# Variants of a minibinder against RimP

The starting design is a 69-residue minibinder that rests two helices, and the loop joining them, against ribosome maturation factor RimP from Chitinophagaceae. Every structure and binding outcome described here is a computational prediction rather than a measurement.

Target sequence: MVNETIKAVESLVQTLLAGDQGYFLVDIRIKPTNNVKVYIDGDQGISIEKCVQINRALYKRLEESGLFPTGDFSLEVSSPGLDEPLKLLRQYRKNIGRQVELVLQDGSKKEGRLLEVSEDGIIVEEVKGKNKKKEVINHTFLFDNIKTTKIQVVF

Starting binder sequence: SPGKVPWEVFERVFRESGLPIDEKKLDAYSKKYKGKRLTAKEVVKVMQEVSLFGPRDAELDIVEKLKNQ

The predicted pose of the binder on its target:
């Protein structure tokens, strides 16, 4: 069962990360044929070198676990890219100060700078106007009313 | 122009980033964009298609470096 396999991989990842408290599991996906993809993020960011370290350690644990008894699996450890929505509260918190784009449950779109994050929602700063006519407006969005939040990049 | 960077500046910063690069895919994009300018969204798309291992923090670092060009 793919769901039970994902839970087993998750347990191994959580055990591995227990000694590495600044890093956390975001998602696990298993594709045919036993292609295991594990997405990790970090409170202070995550480097390619760290992803490689986690990959090596997790691969060893997967081999030892017998979860894939034929030994025929692949493992990719990475971090979500810019096109992926923020999922976890820790991801929101690490991105305070960044520009975000929200899609609300009613389909409307909002954008602004992520100011604050709480258990129930976020505060987003909108700046309207230019120069001396600038107006700063703070908006509160409850997570229940948010469909997706993505980091917005511009030059 | 505002909101865009030259391909040549992006390519240099990207190659200096330490991200693994699929040279065939990068060469194809280089031919497409030589002498042209890209938006931030276009840059991110190129990075994601050319580097299989591009975490969000690495992508943001490159974008920030390009802003300072």
């Amino acid at each position: 069962m793919v769901n039970e396999t994902i839970k087993a991989v998750e347990s191994l990842v959580q055990t591995l990360l227990a000694g590495d408290q600044g890093y956390f599991l975001v998602d696990i996906r298993i594709k045919p044929t036993n292609n295991v993809k594990v997405y990790i993020d970090g409170d202070q960011g995550i480097s390619i070198e760290k992803c490689v370290q986690i990959n090596r350690a997790l691969y060893k644990r997967l081999e030892e676990s017998g979860l894939f008894p034929t030994g025929d699996f692949s493992l990719e450890v990475s971090s979500p890219g810019l096109d992926e929505p923020l999922k976890l509260l820790r991801q929101y918190r690490k991105n305070i100060g960044r520009q975000v784009e929200l899609v609300l449950q009613d389909g409307s779109k909002k954008e602004g700078r992520l100011l604050e994050v709480s258990e129930d929602g976020i505060i987003v700063e909108e700046v309207k106007g230019k120069n001396k006519k600038k107006e700063v407006i703070n908006h509160t969005f409850l997570f229940d009313n948010i469909k997706t939040t993505k980091i917005q990049v511009v030059f | 122009s505002p909101g865009k960077v030259p391909w040549e500046v992006f390519e240099r910063v990207f190659r200096e980033s330490g991200l693994p690069i699929d040279e065939k895919k990068l060469d194809a994009y280089s031919k497409k964009y030589k002498g042209k300018r890209l938006t931030a969204k276009e840059v991110v798309k190129v990075m994601q298609e050319v580097s299989l291992f591009g975490p969000r923090d690495a992508e943001l670092d490159i974008v920030e470096k390009l802003k300072n060009q």

Binder helices 3 and 4 meet the target loop around L82 and its hydrophobic C-terminal tail, V153 to F155. The binder's connecting loop lies against target I48. At the start of helix 4, binder R56 and D57 form salt bridges with target D41 and K94, respectively.

Each mutant changes one binder residue and is compared with the baseline, the best design up to that point.

## V63F

V63F scores about level with the starting design, which remains the baseline. In helix 4, valine touches target V153 and F155, and phenylalanine reaches L82 as well. Binder A40 meanwhile loses contact with target V154, which may offset the extra reach.

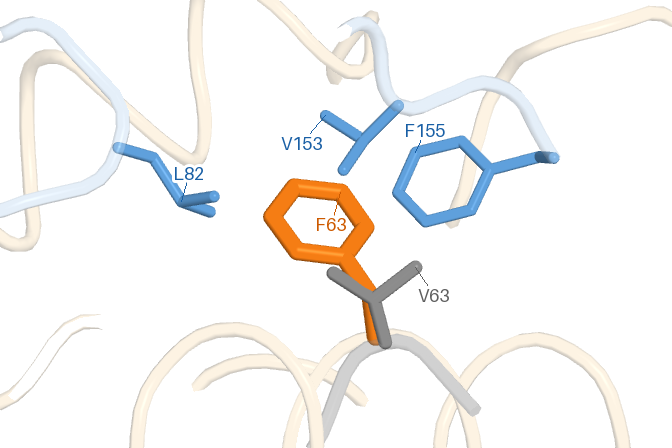
V63F near target L82, V153 and F155, with the old side chain in gray, the new one in orange and target residues in blue. In every panel, a dashed line is a polar contact in that particular model; a bond that most other predictions lack is treated as absent in the text.

## L38M

The predicted effect of L38M is neutral, so leucine stays. Both side chains only graze target F155 from a binder loop, probably too far out for the swap to matter.

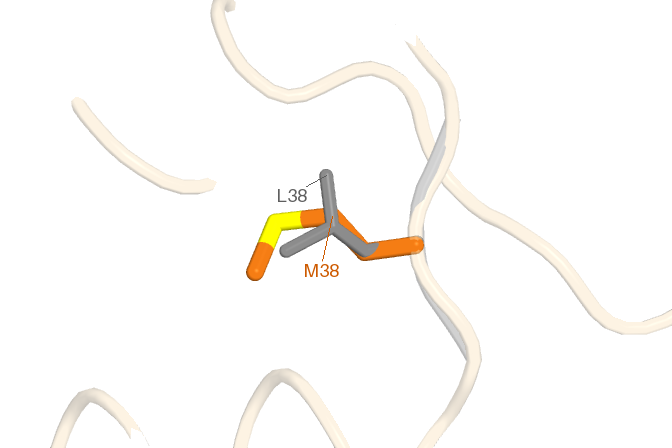
The L38M site, with no target residue near enough to be drawn.

## P55F

P55F brings a predicted gain and becomes the baseline. Proline in the connecting loop touches only target I48, whereas phenylalanine spreads over I48, C51 and S78. Binder R56 adds a backbone hydrogen bond to target S79 and binder V44 reaches target V153, although binder V63 loses target F155. Wider contact may help, as may freeing the loop from proline's rigid backbone.

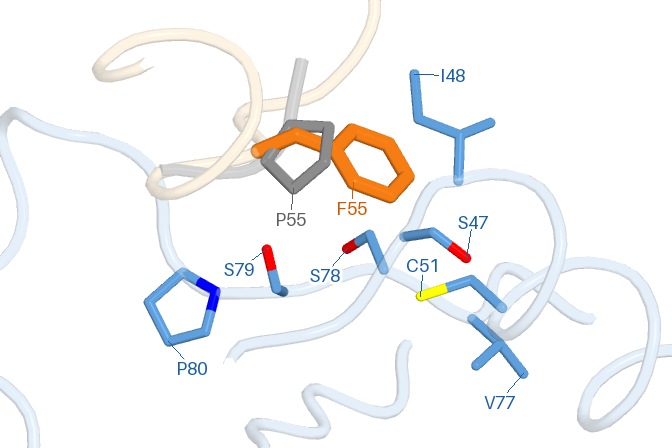
P55F among target S47, I48, C51 and V77 to P80.

## G18Q

With G18Q the ranking hardly moves, and the baseline is unchanged. This loop position lies at the fringe of target I48, and glutamine makes no more of that contact than glycine does.

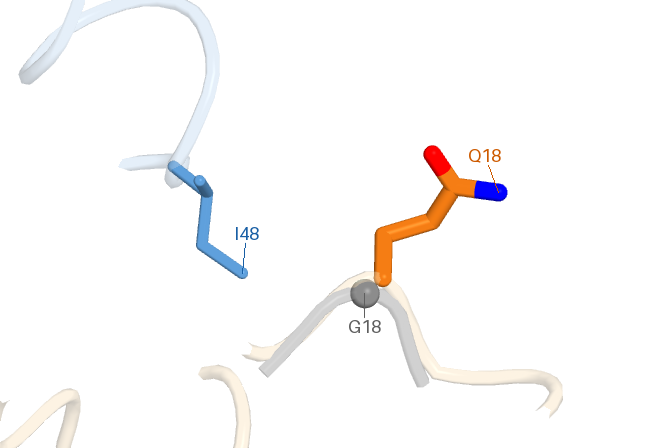
G18Q beside target I48.

## F55T

The F55T mutant ranks alongside the baseline, which keeps F55. Threonine trades the ring's contacts with target I48, C51 and S78 for I46 and S79, and binder A40 loses target V154. An aromatic ring thus seems unnecessary, and part of the earlier gain may come from removing proline.

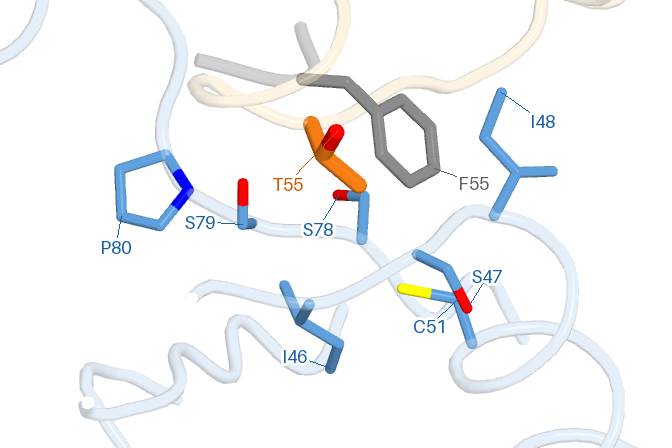
F55T with target I46 to I48, C51 and S78 to P80.

## V44M

V44M gives neither a predicted gain nor a loss and is set aside. From helix 3, methionine meets the same target residues as valine, L82 and V153, while binder A40 loses target V154. This hydrophobic patch appears to accept either shape.

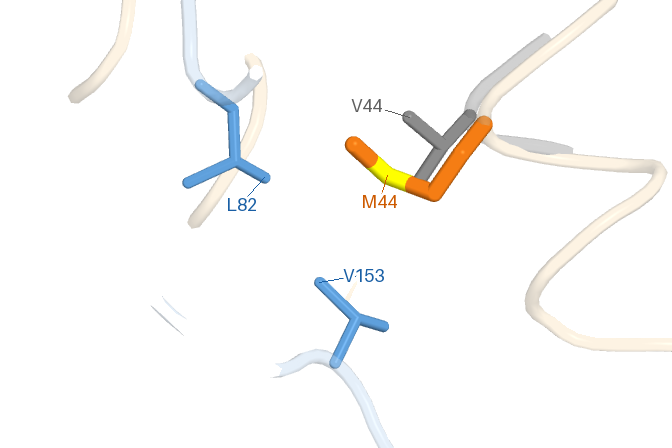
V44M next to target L82 and V153.

## K4M

The modelled interaction is about as strong after K4M, so lysine is retained. Either residue merely brushes target F155 from the binder's N-terminal loop, and removing the charge creates no closer contact.

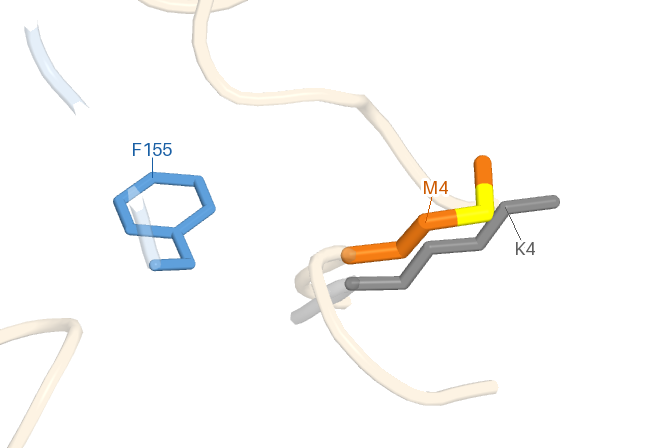
K4M near target F155.

## Q48S

Q48S scores above the baseline and is carried forward with P55F. Glutamine in helix 3 lies against target D83, which the shorter serine only skims. Binder V44 now contacts target D83 instead of V153. One reading is that a smaller side chain lets the helix settle more comfortably against the target loop.

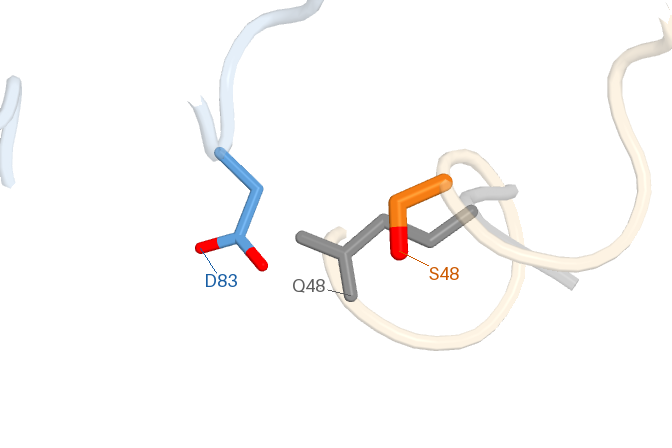
Q48S beside target D83.

## G54Y

For G54Y the predicted effect is negative, and glycine stays. The connecting loop keeps its backbone hydrogen bond to target S79, and tyrosine adds contact with target G81, so the contacts do not explain the loss. Glycine may allow a backbone shape that tyrosine adopts less easily.

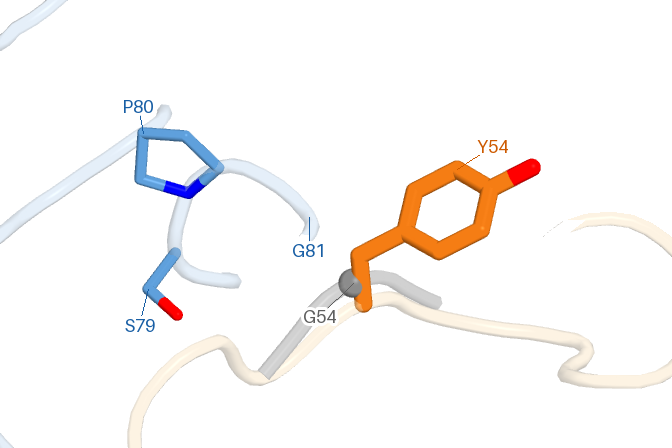
G54Y alongside target S79, P80 and G81.

## R56S

R56S leaves the ranking essentially unchanged and is not adopted. Serine gives up arginine's salt bridge to target D41 and its hydrogen bonds to the backbone of target G81 and E84. It keeps the main-chain bonds to target S79 and P80, still touches L82, and adds a side-chain bond to the P80 backbone. Elsewhere, binder F53 gains target S78 and binder V44 loses target D83. The retained and new bonds may be enough to hold this end of helix 4.

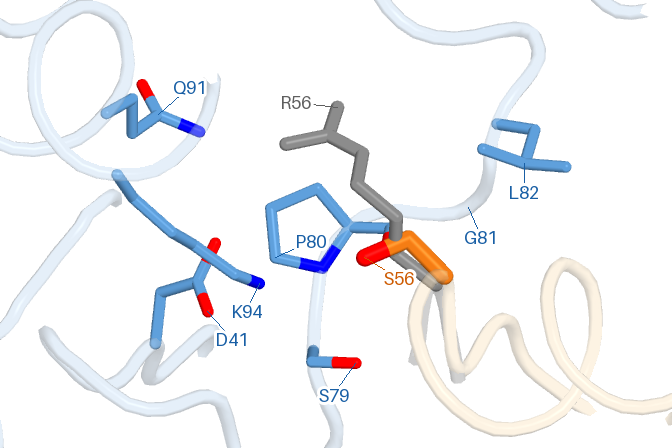
R56S with target D41, S79 to L82, Q91 and K94.

## E59Y

The E59Y mutant ranks lower and is dropped. Glutamate in helix 4 sits against target G81 and L82 and hydrogen bonds to the L82 backbone, while tyrosine keeps only the nonpolar contact with L82. Shifts elsewhere, including a new bond from binder K67 to the backbone of target V154, do not compensate. The bulky ring may fit poorly beside the target loop.

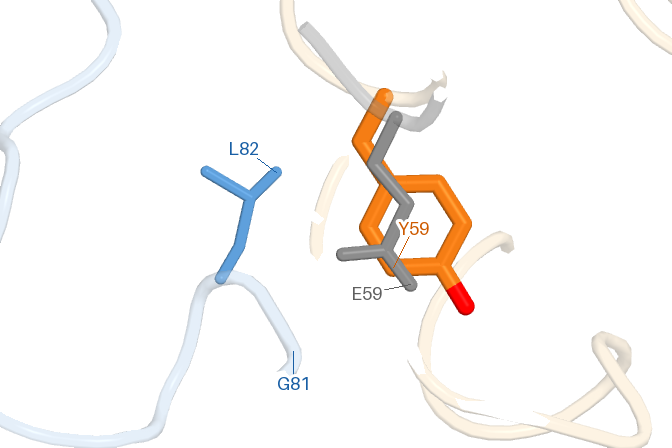
E59Y next to target G81 and L82.

## A40F

A40F produces a large predicted loss, leaving the baseline as it is. At this helix 3 position, both residues contact target V153, V154 and F155. Binder F53 and K67 even gain contacts, so the contacts alone do not account for the drop. A plausible cause is crowding, with too little room for a ring against the target's tail.

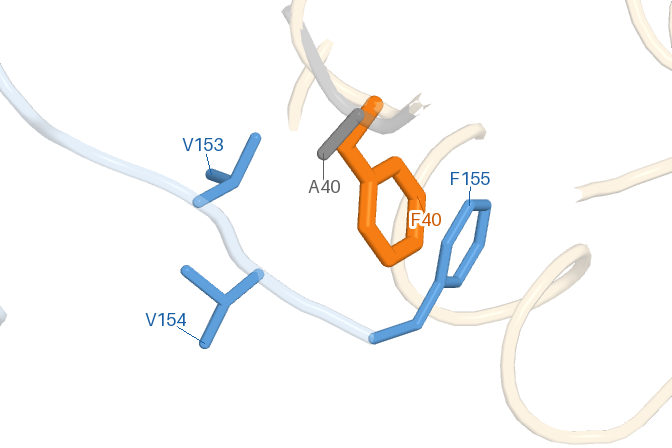
A40F facing target V153, V154 and F155.

## E59M

E59M scores on a par with the baseline, which keeps glutamate. Like tyrosine, methionine touches target L82 but loses the hydrogen bond and the G81 contact, and binder V44 shifts from target D83 to V153. Since the bond can go without a net penalty, tyrosine's bulk or rigidity is the likelier cause of the E59Y result.

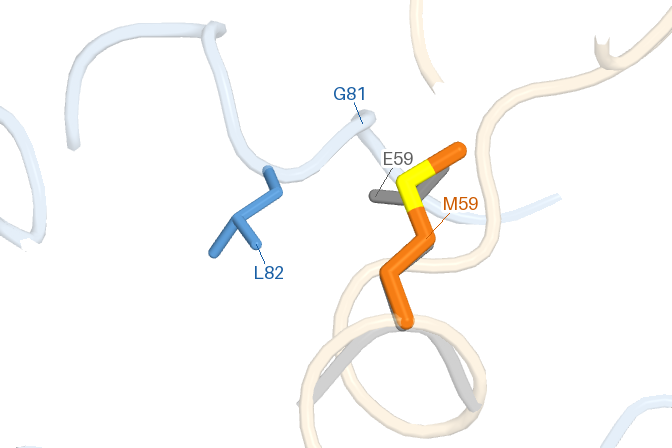
E59M beside target G81 and L82.

## D57T

The modelled interaction gets weaker with D57T, so aspartate remains. Threonine preserves the contact with target G45 and the hydrogen bond to the I46 backbone, but cannot form the salt bridge to target K94. That pairing seems to outweigh any relief from removing a negative charge near target D41.

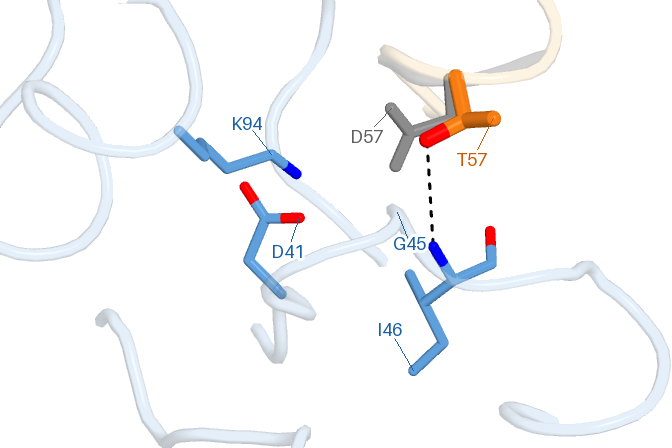
D57T among target D41, G45, I46 and K94.

## F53I

F53I makes no appreciable difference to the ranking and is left out. In the current baseline, this loop phenylalanine rests on target E76, and isoleucine touches both E76 and S78. Binder F55 gains target I46, S47 and S79, but binder G54 and R56 lose their backbone hydrogen bonds to S79. These changes may cancel.

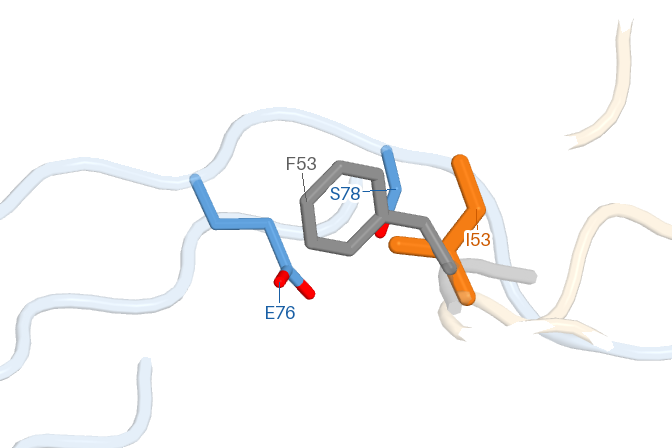
F53I near target E76 and S78.

## D57E

D57E has a neutral predicted effect, and the baseline stands. Glutamate stays near target G45 and D41 and keeps the K94 salt bridge, but loses the bond to the I46 backbone. Among other shifts, binder K41 pairs with target E101 and binder R56 loses its bond to target S79. Taken with D57T, this suggests that the negative charge matters more than the I46 hydrogen bond.

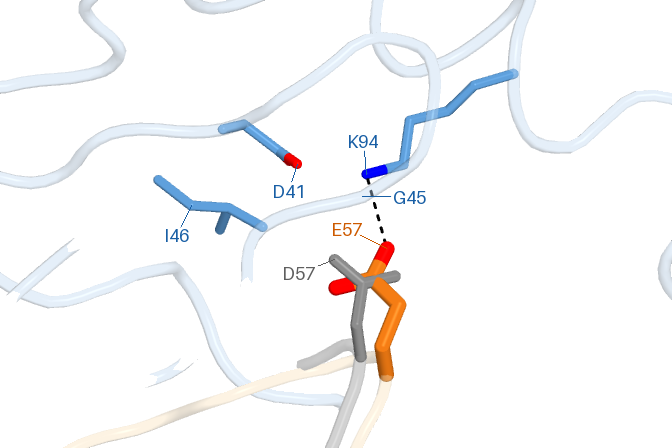
D57E with target D41, G45, I46 and K94.

## A40G

With A40G the modelled interaction gets stronger, and the mutation is kept. Alanine presses against target V153, V154 and F155, whereas glycine only grazes V153 and F155, and binder V44 regains target V153. Glycine usually destabilizes a helix, but here the extra room may let the target's tail settle, in keeping with the large loss for phenylalanine.

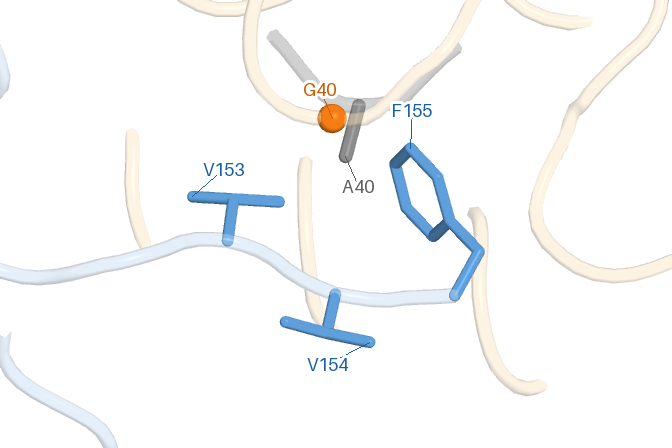
A40G facing target V153, V154 and F155.

## P55F, Q48S and A40G together

The best design of the series carries these three mutations. It ranks far higher than the start, and its interface is predicted with confidence.

Final binder sequence: SPGKVPWEVFERVFRESGLPIDEKKLDAYSKKYKGKRLTGKEVVKVMSEVSLFGFRDAELDIVEKLKNQ

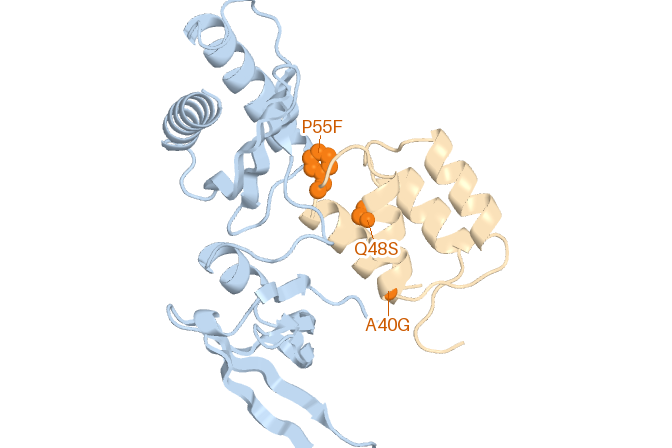
The final complex, with the target in pale blue, the binder in pale orange and the side chains that differ from the start as orange spheres.

## What the predictions favor against RimP

The predictions favor a binder that follows target S79 to L82 with backbone hydrogen bonds, here from G54 and R56, and covers the hydrophobic surface on either side. Binder F55 lies over target I48 and C51, although threonine does about as well through different contacts. Binder V44, L60 and V63 cover the patch formed by target L82 and V153, while binder V5, V43, L66 and K67 surround target F155.

Small side chains are preferred at two places on helix 3: glycine at 40, opposite the target's tail, and serine at 48, opposite target D83. Binder position 57 favors an acid, either aspartate or glutamate, to pair with target K94. Position 56 tolerates serine and 59 tolerates methionine, and the swaps at peripheral positions 4, 18 and 38 offer no predicted benefit.

The choices to avoid in the binder are phenylalanine at 40 above all, tyrosine at 54 or 59, proline at 55, and neutral threonine at 57. Against this target, leaving room for its loop and tail appears more useful than adding bulk.